The surface our binder covers has an exposed strand, a loop running on from it, and a neighbouring helix that carries a phenylalanine among basic side chains. It belongs to the serine protease gd N-terminal domain-containing protein from flies of the melanogaster group.

Here is the target: MSTTFWFYLYACFISVLAVYLPEHNCHSYFTYETMELEKTYIGVFTAHKSLLTSFYWEAEFSARGSIDQVDYLNPYPDNQECFKNIKRGNRAQMFVSFQNITSELPKLISFKLNGETLCSNEKYPPLSITTRVARRMAVDEIPIALTFRKRF

And here is our starting minibinder: MPRRRERQRAQPPFQVTEEKLPTYDLIRRLLELYSQTDDEELREKIMDIVFSLEFELGFISWEQEKETD

Predicted starting complex, target first:
């Protein structure tokens, strides 16, 4: 077990930590995650309050360089589970997938929900690109709410 | 010369249509069964089915946008 073995272990450790997660000021509403099966990075947004039934999600990211790295917003973890979580009284969640990542993830620079700015931050310095993603979502609460009232 | 615009920015309120009536009726029957049983396992299964049916009736997502500059 020589110095060559330690160099190999050190090199393996460094390659596992190759991707940098940007600092951000949105820890109440946003986190970077990895999807185990795909070994993909995602960003997960959480609504600032529960019991919302109408949503207009907007986010902006800054990425170093000139290559697009941000995919579309989608309900988290999928449409049906997102809906069920809302019906259980939990705060709704959405996510973006990051693509074409080599060393540094895109930095979240703006998050808005229903016109309210929840987070903002500075872009990366040039050379950088900005990607805006947005999506609307709604759930119907009325027919089932009438049925539940009978049990009280 | 009027022009017709088919752009929908906001969805109309959810509506009960004739095609959806059997599904609403099934939800109502399941909730009645739920109210009549004390079996917690059965109650949880009923609610899982109700939520799946509600998803088909009362979830929409639209106006997906992406802009890069």
């Amino acid at each position: 077990m020589s110095t060559t073995f330690w160099f190999y272990l050190y090199a393996c450790f460094i390659s596992v930590l190759a991707v940098y997660l940007p600092e951000h000021n949105c820890h109440s509403y946003f986190t970077y995650e990895t999807m185990e099966l795909e070994k993909t990075y995602i960003g997960v947004f959480t609504a600032h309050k529960s019991l919302l039934t109408s949503f207009y999600w907007e986010a902006e990211f800054s990425a170093r360089g000139s290559i697009d790295q941000v995919d579309y917003l989608n309900p988290y973890p999928d449409n049906q589970e997102c809906f069920k979580n809302i019906k259980r009284g939990n705060r709704a969640q959405m996510f973006v997938s990051f693509q074409n990542i080599t060393s540094e993830l895109p930095k979240l620079i703006s998050f808005k929900l229903n016109g309210e700015t929840l987070c903002s931050n500075e872009k990366y310095p040039p050379l950088s690109i900005t990607t805006r993603v947005a999506r609307r979502m709604a759930v119907d609460e009325i027919p089932i709410a009438l049925t539940f009232r009978k049990r009280f | 010369m009027p022009r017709r615009r088919e752009r929908q920015r906001a969805q109309p309120p959810f509506q009960v249509t004739e095609e959806k009536l059997p599904t609403y009726d099934l939800i109502r029957r399941l909730l009645e069964l739920y109210s009549q049983t004390d079996d917690e396992e059965l109650r949880e299964k009923i609610m899982d089915i109700v939520f799946s049916l509600e998803f088909e009736l009362g979830f929409i997502s639209w106006e997906q946008e992406k802009e890069t500059d």

Every structure and binding effect we discuss comes from computation rather than measurement. The binder sets its second helix against the target's helix and pairs its tail with the exposed strand. It has 69 residues, so any higher residue number belongs to the target. Each step modifies the best design so far, which we call the parent.

We begin with Tyr24Leu/Phe59Ala. The binder's Tyr24, in its first helix, grazes the target's Asp140, while Phe59, in a loop, rests against Asn79, Phe83 and Met137. This binder is predicted to underperform the parent. It has no reliable placement on the target, so lost packing is only a possible explanation.

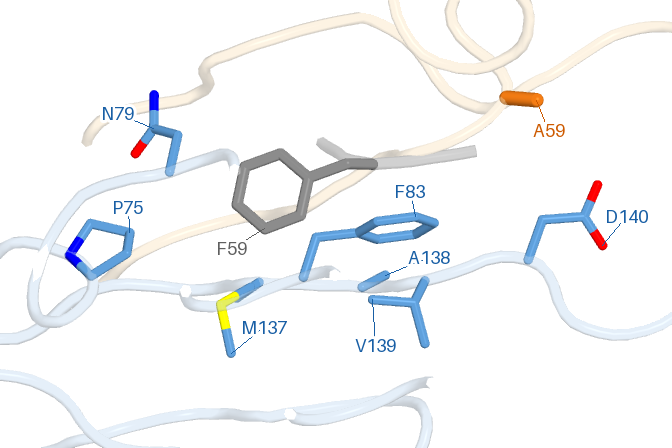
Phe59Ala, overlaid on the parent's pose near Asn79, Phe83 and Met137, with the old side chain gray, the new one orange and target residues blue. Here and below, any dashes link polar atoms that lie close in one sampled model; only those that persist from model to model count as bonds in the text.

Next comes Arg9Gln/Glu54Leu. Loop residue Arg9 has no steady partner, but Glu54, on the second helix, touches Phe83 and forms a salt bridge with Lys87. The pair yields a much looser binder in the prediction. The geometry is uncertain, though leucine cannot keep that salt bridge, which may contribute.

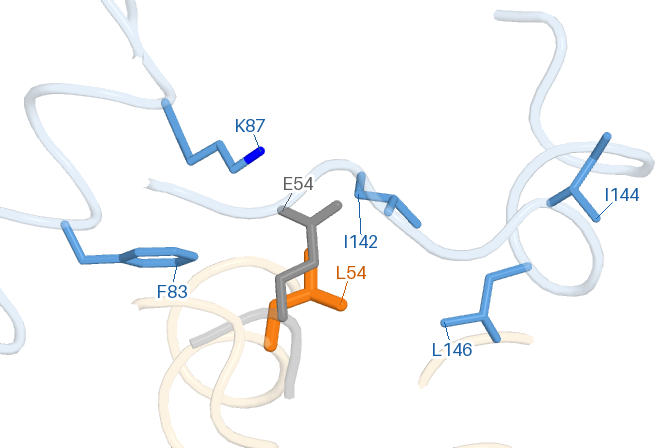
Glu54Leu beside the target's Phe83 and Lys87.

Now take Phe55Ile/Glu65Met. Helical Phe55 lies against Asn79, Gln80 and Phe83; Glu65, in the tail, pairs with Arg132's charge and Ala134's backbone. Swap these in and the binder is expected to end up far weaker. No dependable pose emerges, and losing either the ring or the charge could matter.

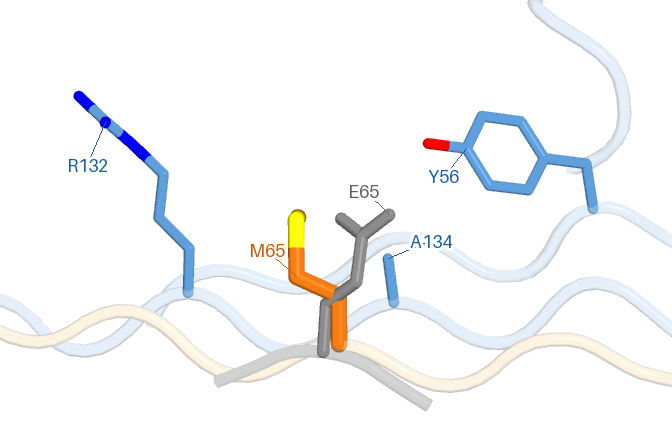
Glu65Met with the target's Tyr56, Arg132 and Ala134.

Step four is Phe59Ala/Ser61Thr. Phe59 contacts Asn79, Phe83 and Met137, and the tail's Ser61 hydrogen-bonds to Arg135 and the backbone of Arg136. Under this variant, the modelled interaction is strongly disfavoured. Without a trustworthy structure, we cannot separate the missing ring from threonine's added branch.

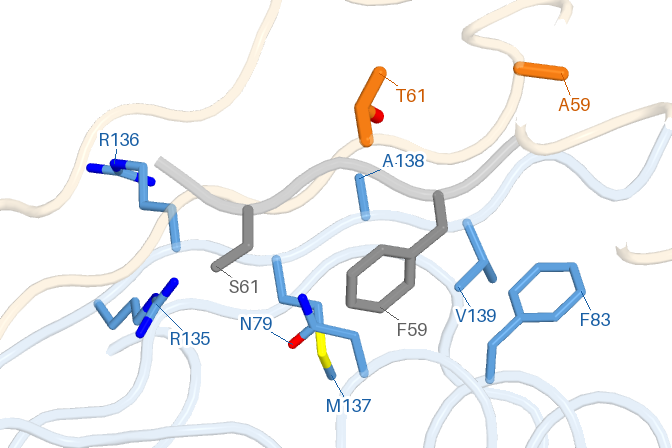
Phe59Ala/Ser61Thr, overlaid on the parent's pose near Phe83, Arg135 and Arg136.

Consider Phe14Gly/Met47Glu. Loop residue Phe14 covers Ala138, Val139 and Asp140, while helical Met47 makes no lasting contact. Per the model, the pair probably impairs recognition of the target. The new contacts are unresolved; glycine removes packing surface and loosens the backbone, a plausible cost.

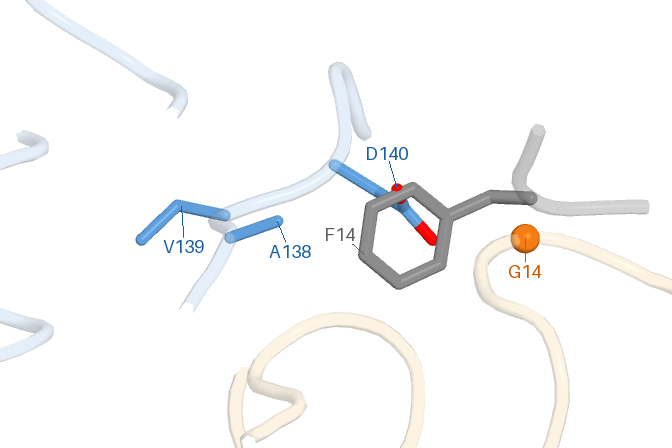
Phe14Gly beside the target's Ala138, Val139 and Asp140.

Then we have Phe59Ala/Ile60Leu. Phe59 sits against Asn79, Phe83 and Met137, and Ile60, starting the tail strand, touches Ala138 and bonds to its backbone. This variant is predicted to leave the binder far better able to bind, and it becomes the parent.

The pose shifts. Ala59 tucks against Phe83 and Ile142 and makes a backbone hydrogen bond with Asp140, while Leu60 meets Phe83. The binder's Phe14 trades Ala138 and Val139 for Ile142 and Pro143, its Tyr24 reaches Ile142, and its Phe51 leaves Lys84. Since Phe59Ala also appears in two losing pairs, the small side chain may help only when its neighbours allow this repacking.

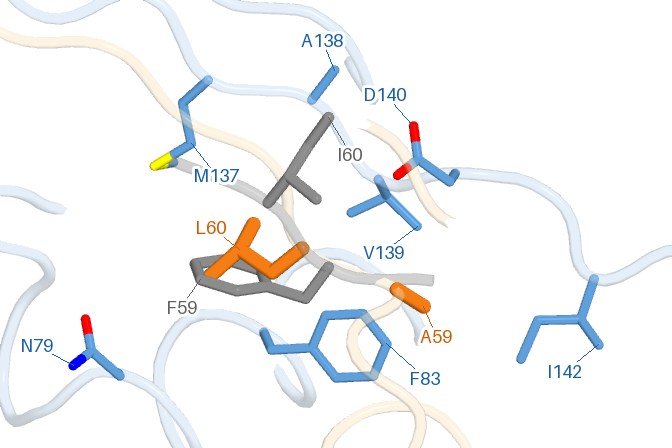
Phe59Ala/Ile60Leu among the target's Phe83, Ala138, Asp140 and Ile142.

Step seven, Tyr24Leu/Asp25Ala, is in the first helix, where Tyr24 leans on Ile142 and Asp25 brushes Phe148. The resulting binder is computed to outbind the parent, and we carry both changes forward. Leu24 contacts Thr147, Ala25 still only brushes Phe148, and the binder's Glu6 loses its packing against Tyr72. A less polar face may suit this largely nonpolar patch, though neither change is tested alone.

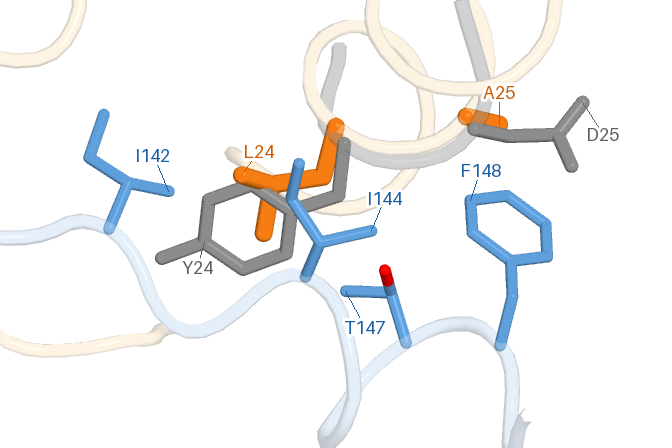
Tyr24Leu/Asp25Ala near the target's Ile142, Thr147 and Phe148.

On the second helix we try Glu54His/Leu57Asp. Both original residues touch Ile142, and Glu54 also meets Phe83 and bridges to Lys87. Applied to this binder, the pair yields far looser predicted binding. The pose is unsettled, but losing a salt bridge and putting a charge beside isoleucine could both hurt.

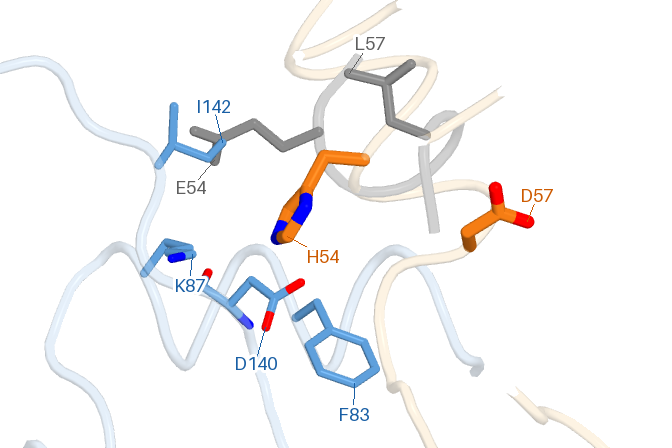
Glu54His/Leu57Asp with the target's Phe83, Lys87 and Ile142.

Next is Phe51Leu/Ser61Thr. Helical Phe51 lies along Lys87 and Arg88, while Ser61 now bonds to Ala138's backbone through both backbone and side chain. Swap these in and the modelled binder ends up much weaker. Leu51 keeps its neighbours and adds Lys84, but Thr61 retains only the backbone bond, and the binder's Gln8 leaves Tyr72. That suggests serine's hydroxyl placement matters, although the lost ring may too.

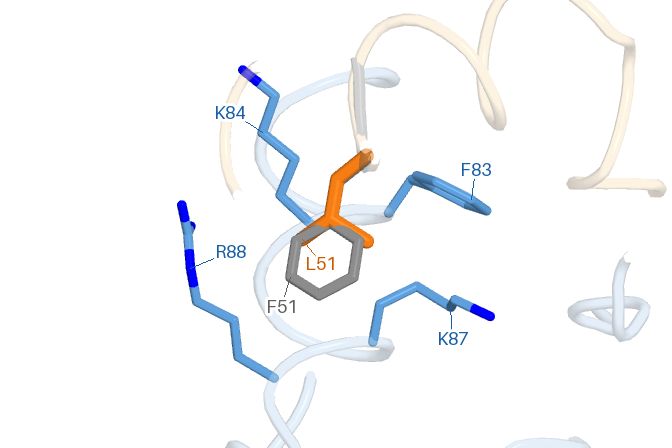
Phe51Leu beside the target's Lys84, Lys87 and Arg88.

Now Ala59Arg/Glu63Gly. Ala59 fits against Phe83 and Ile142 and bonds to Asp140; the tail's Glu63 pairs with Arg136 through its backbone. Here the interaction is predicted to be heavily disfavoured. Gly63 keeps the pairing, but Arg59 merely skims Ala138 to Asp140, and the Ser61 side-chain bond and Gln8 contact disappear. Arginine may be too bulky, and glycine may loosen the strand.

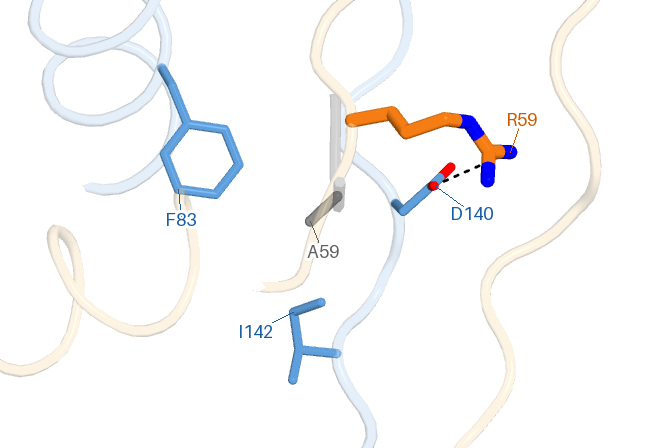
Ala59Arg with the target's Phe83, Asp140 and Ile142.

Step eleven is Met1Leu/Asp48Trp. Terminal Met1 has no stable contact, whereas Asp48, on the second helix, forms salt bridges with Lys84 and Arg88. Per the model, recognition is probably severely impaired. We get no reliable pose, but removing an acid from beside basic residues is a likely cost.

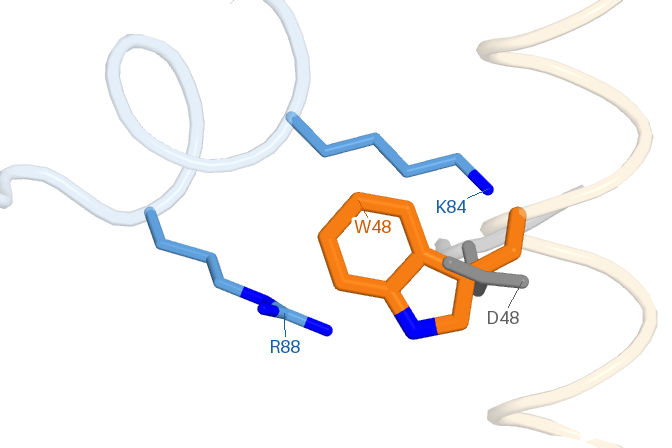
Asp48Trp beside the target's Lys84 and Arg88.

Take Glu6Tyr/Leu60Ile. Glu6, in the first strand, hydrogen-bonds to Tyr72, and Leu60 rests on Phe83. This variant is expected to be far less able to bind. Its contacts are uncertain, but the result fits the idea that Ala59 needs leucine next door, with Glu6Tyr another possible cause.

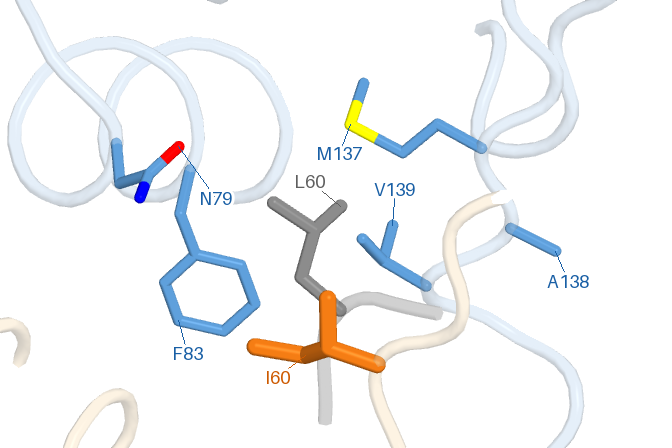
Leu60Ile near the target's Phe83, Met137 and Ala138.

In Gln8Tyr/Ser61Ile, we replace a loop residue touching Tyr72 and the serine bonded to Ala138. The computed binder underperforms the parent by a wide margin. Tyr8 finds no steady partner. Ile61 keeps the backbone bond and touches Asp140, and the binder's Glu65 gains contact with Ala134, but this packing apparently cannot replace the lost hydroxyl and Tyr72 contact.

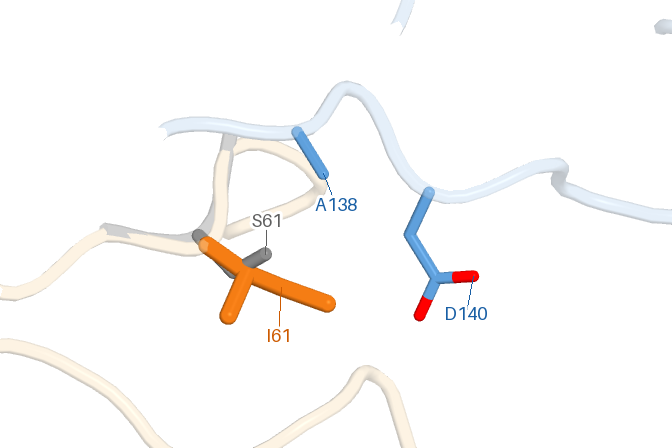
Ser61Ile with the target's Ala138 and Asp140.

Then comes Ala59Gln/Glu65His. Ala59 touches Phe83 and Ile142 and bonds to Asp140, while Glu65 bridges to Arg132. Together they yield a much looser binder in the model. Gln59 keeps the packing but loses the backbone bond; His65 touches Ala134 and exchanges the salt bridge for a hydrogen bond. Elsewhere, Glu6 replaces Gln8 against Tyr72, and Leu24 reaches Ile142. The lost bond and bridge probably outweigh the gains.

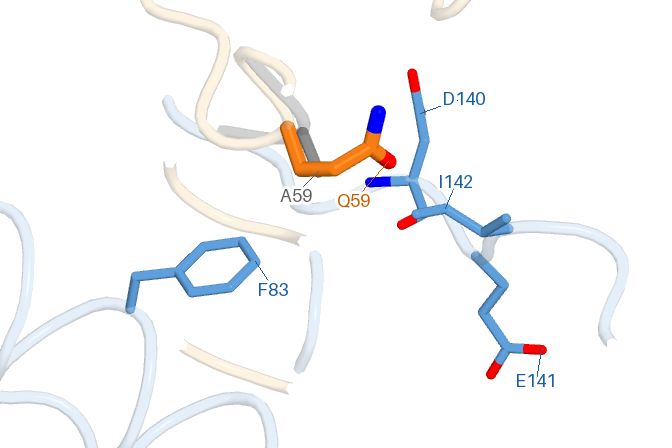
Ala59Gln among the target's Phe83, Asp140 and Ile142.

Step fifteen is Phe14Trp/Asp48Tyr. Phe14 lies across Asp140, Ile142 and Pro143, with a backbone hydrogen bond to Asp140, and Asp48 pairs with Lys84 and Arg88. Swap in these larger residues and predicted binding ends up far weaker. With no clear pose, crowding and lost charge pairing both remain candidates.

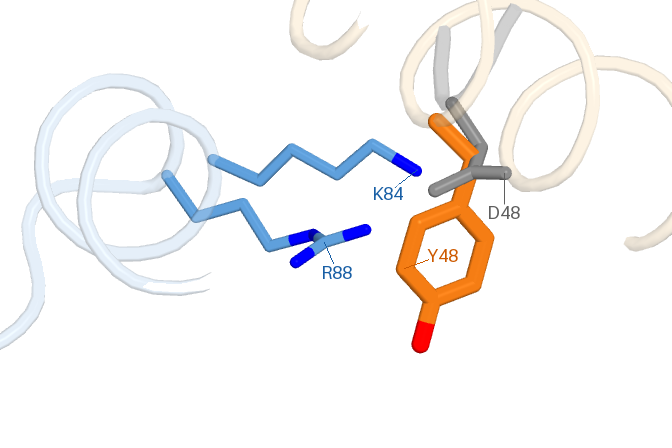
Asp48Tyr, overlaid on the parent's pose beside Lys84 and Arg88.

Now consider Leu24Met/Ala59Leu. Leu24 meets Thr147, and Ala59 sits against Phe83 and Ile142. Under this variant, interaction is computed to be sharply disfavoured. The binder cannot be placed with confidence; perhaps the shifted pose leaves little room at position 59, even for a nonpolar group.

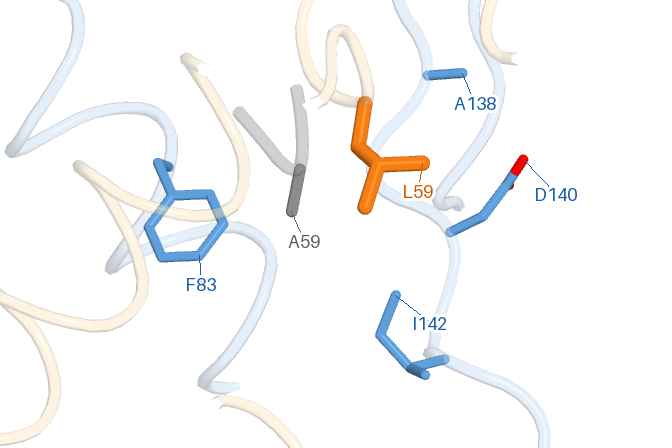
Ala59Leu near the target's Phe83, Asp140 and Ile142.

With Phe14Val/Asp48Tyr, we change the ring covering Ile142 and Pro143 and the acid facing Lys84 and Arg88. The model says this probably impairs recognition greatly. The structure is again uncertain, and because smaller and larger residues at position 14 both lose alongside Asp48Tyr, that shared change is a reasonable suspect.

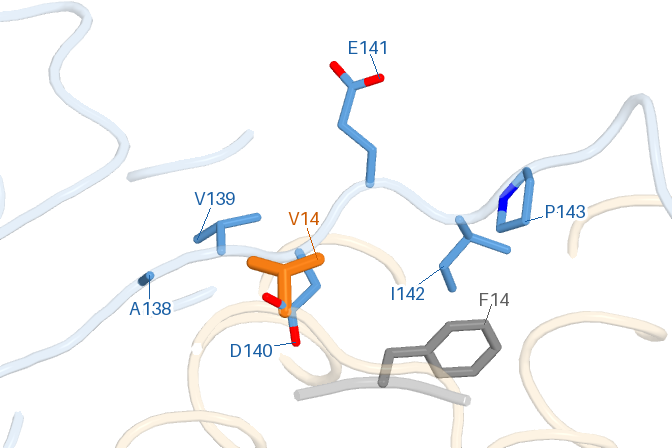
Phe14Val, overlaid on the parent's pose near Asp140, Ile142 and Pro143.

Next, Phe51Asp/Ala59Ser. Phe51 contacts Lys87 and Arg88; Ala59 contacts Phe83, Ile142 and Asp140. The variant is predicted to leave the binder less able to bind. Ser59 preserves alanine's contacts, backbone bond included, whereas Asp51 touches only Lys87 and forms no salt bridge. Reduced packing at position 51 may explain the loss.

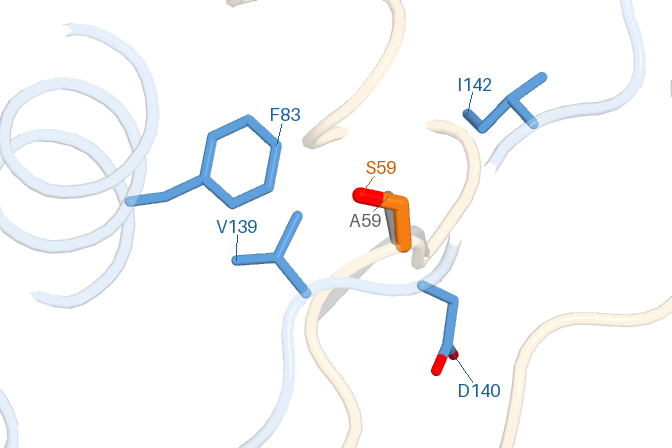
Ala59Ser with the target's Phe83, Asp140 and Ile142.

Step nineteen is Ala25Val/Asp48Gln. Ala25 grazes Phe148, and Asp48 bridges to Lys84 and Arg88. This binder is expected to fall far short of the parent. Val25 has no steady contact and Gln48 only skims the basic pair, while Phe51 loses Arg88 and Ser61 loses its side-chain bond. Polarity without charge seems insufficient at position 48, though valine may contribute.

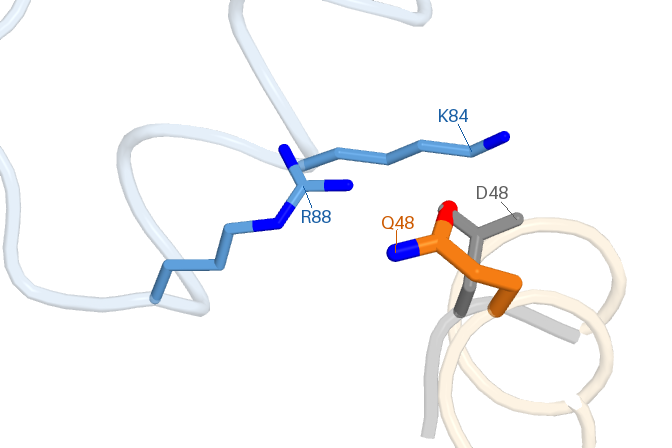
Asp48Gln beside the target's Lys84 and Arg88.

The best design overall is therefore the one from step seven, carrying Tyr24Leu/Asp25Ala/Phe59Ala/Ile60Leu. Its interface is confidently modelled, and its predicted binding is far better than the start's.

Here is its sequence: MPRRRERQRAQPPFQVTEEKLPTLALIRRLLELYSQTDDEELREKIMDIVFSLEFELGALSWEQEKETD

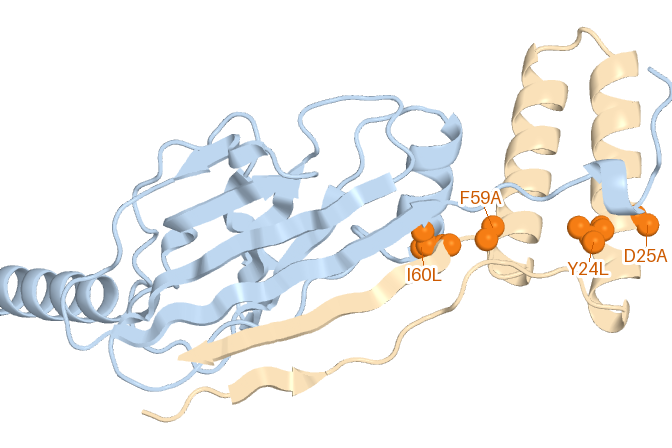
The whole final complex, with the target pale blue, the binder pale orange and side chains that differ from the start as orange spheres.

So what does this target want? Remembering that every change comes paired, the predictions favour a tail, from binder position 61 to 69, whose backbone pairs with the target's strand. Serine at 61 adds a bond to Ala138, Glu65 meets Arg132, and Lys66, never varied, meets the target's Asp68. Facing the target's helix, they favour acids at 48 and 54 for Lys84, Arg88 and Lys87, with phenylalanines at 51 and 55.

Around Phe83 and Ile142, they favour alanine at 59 together with leucine at 60, supported by Phe14 and Leu57, and nearby a nonpolar leucine and alanine at 24 and 25. They argue against removing the salt-bridging acids, putting a branched residue at 61, or enlarging position 59 once the binder has settled into this pose.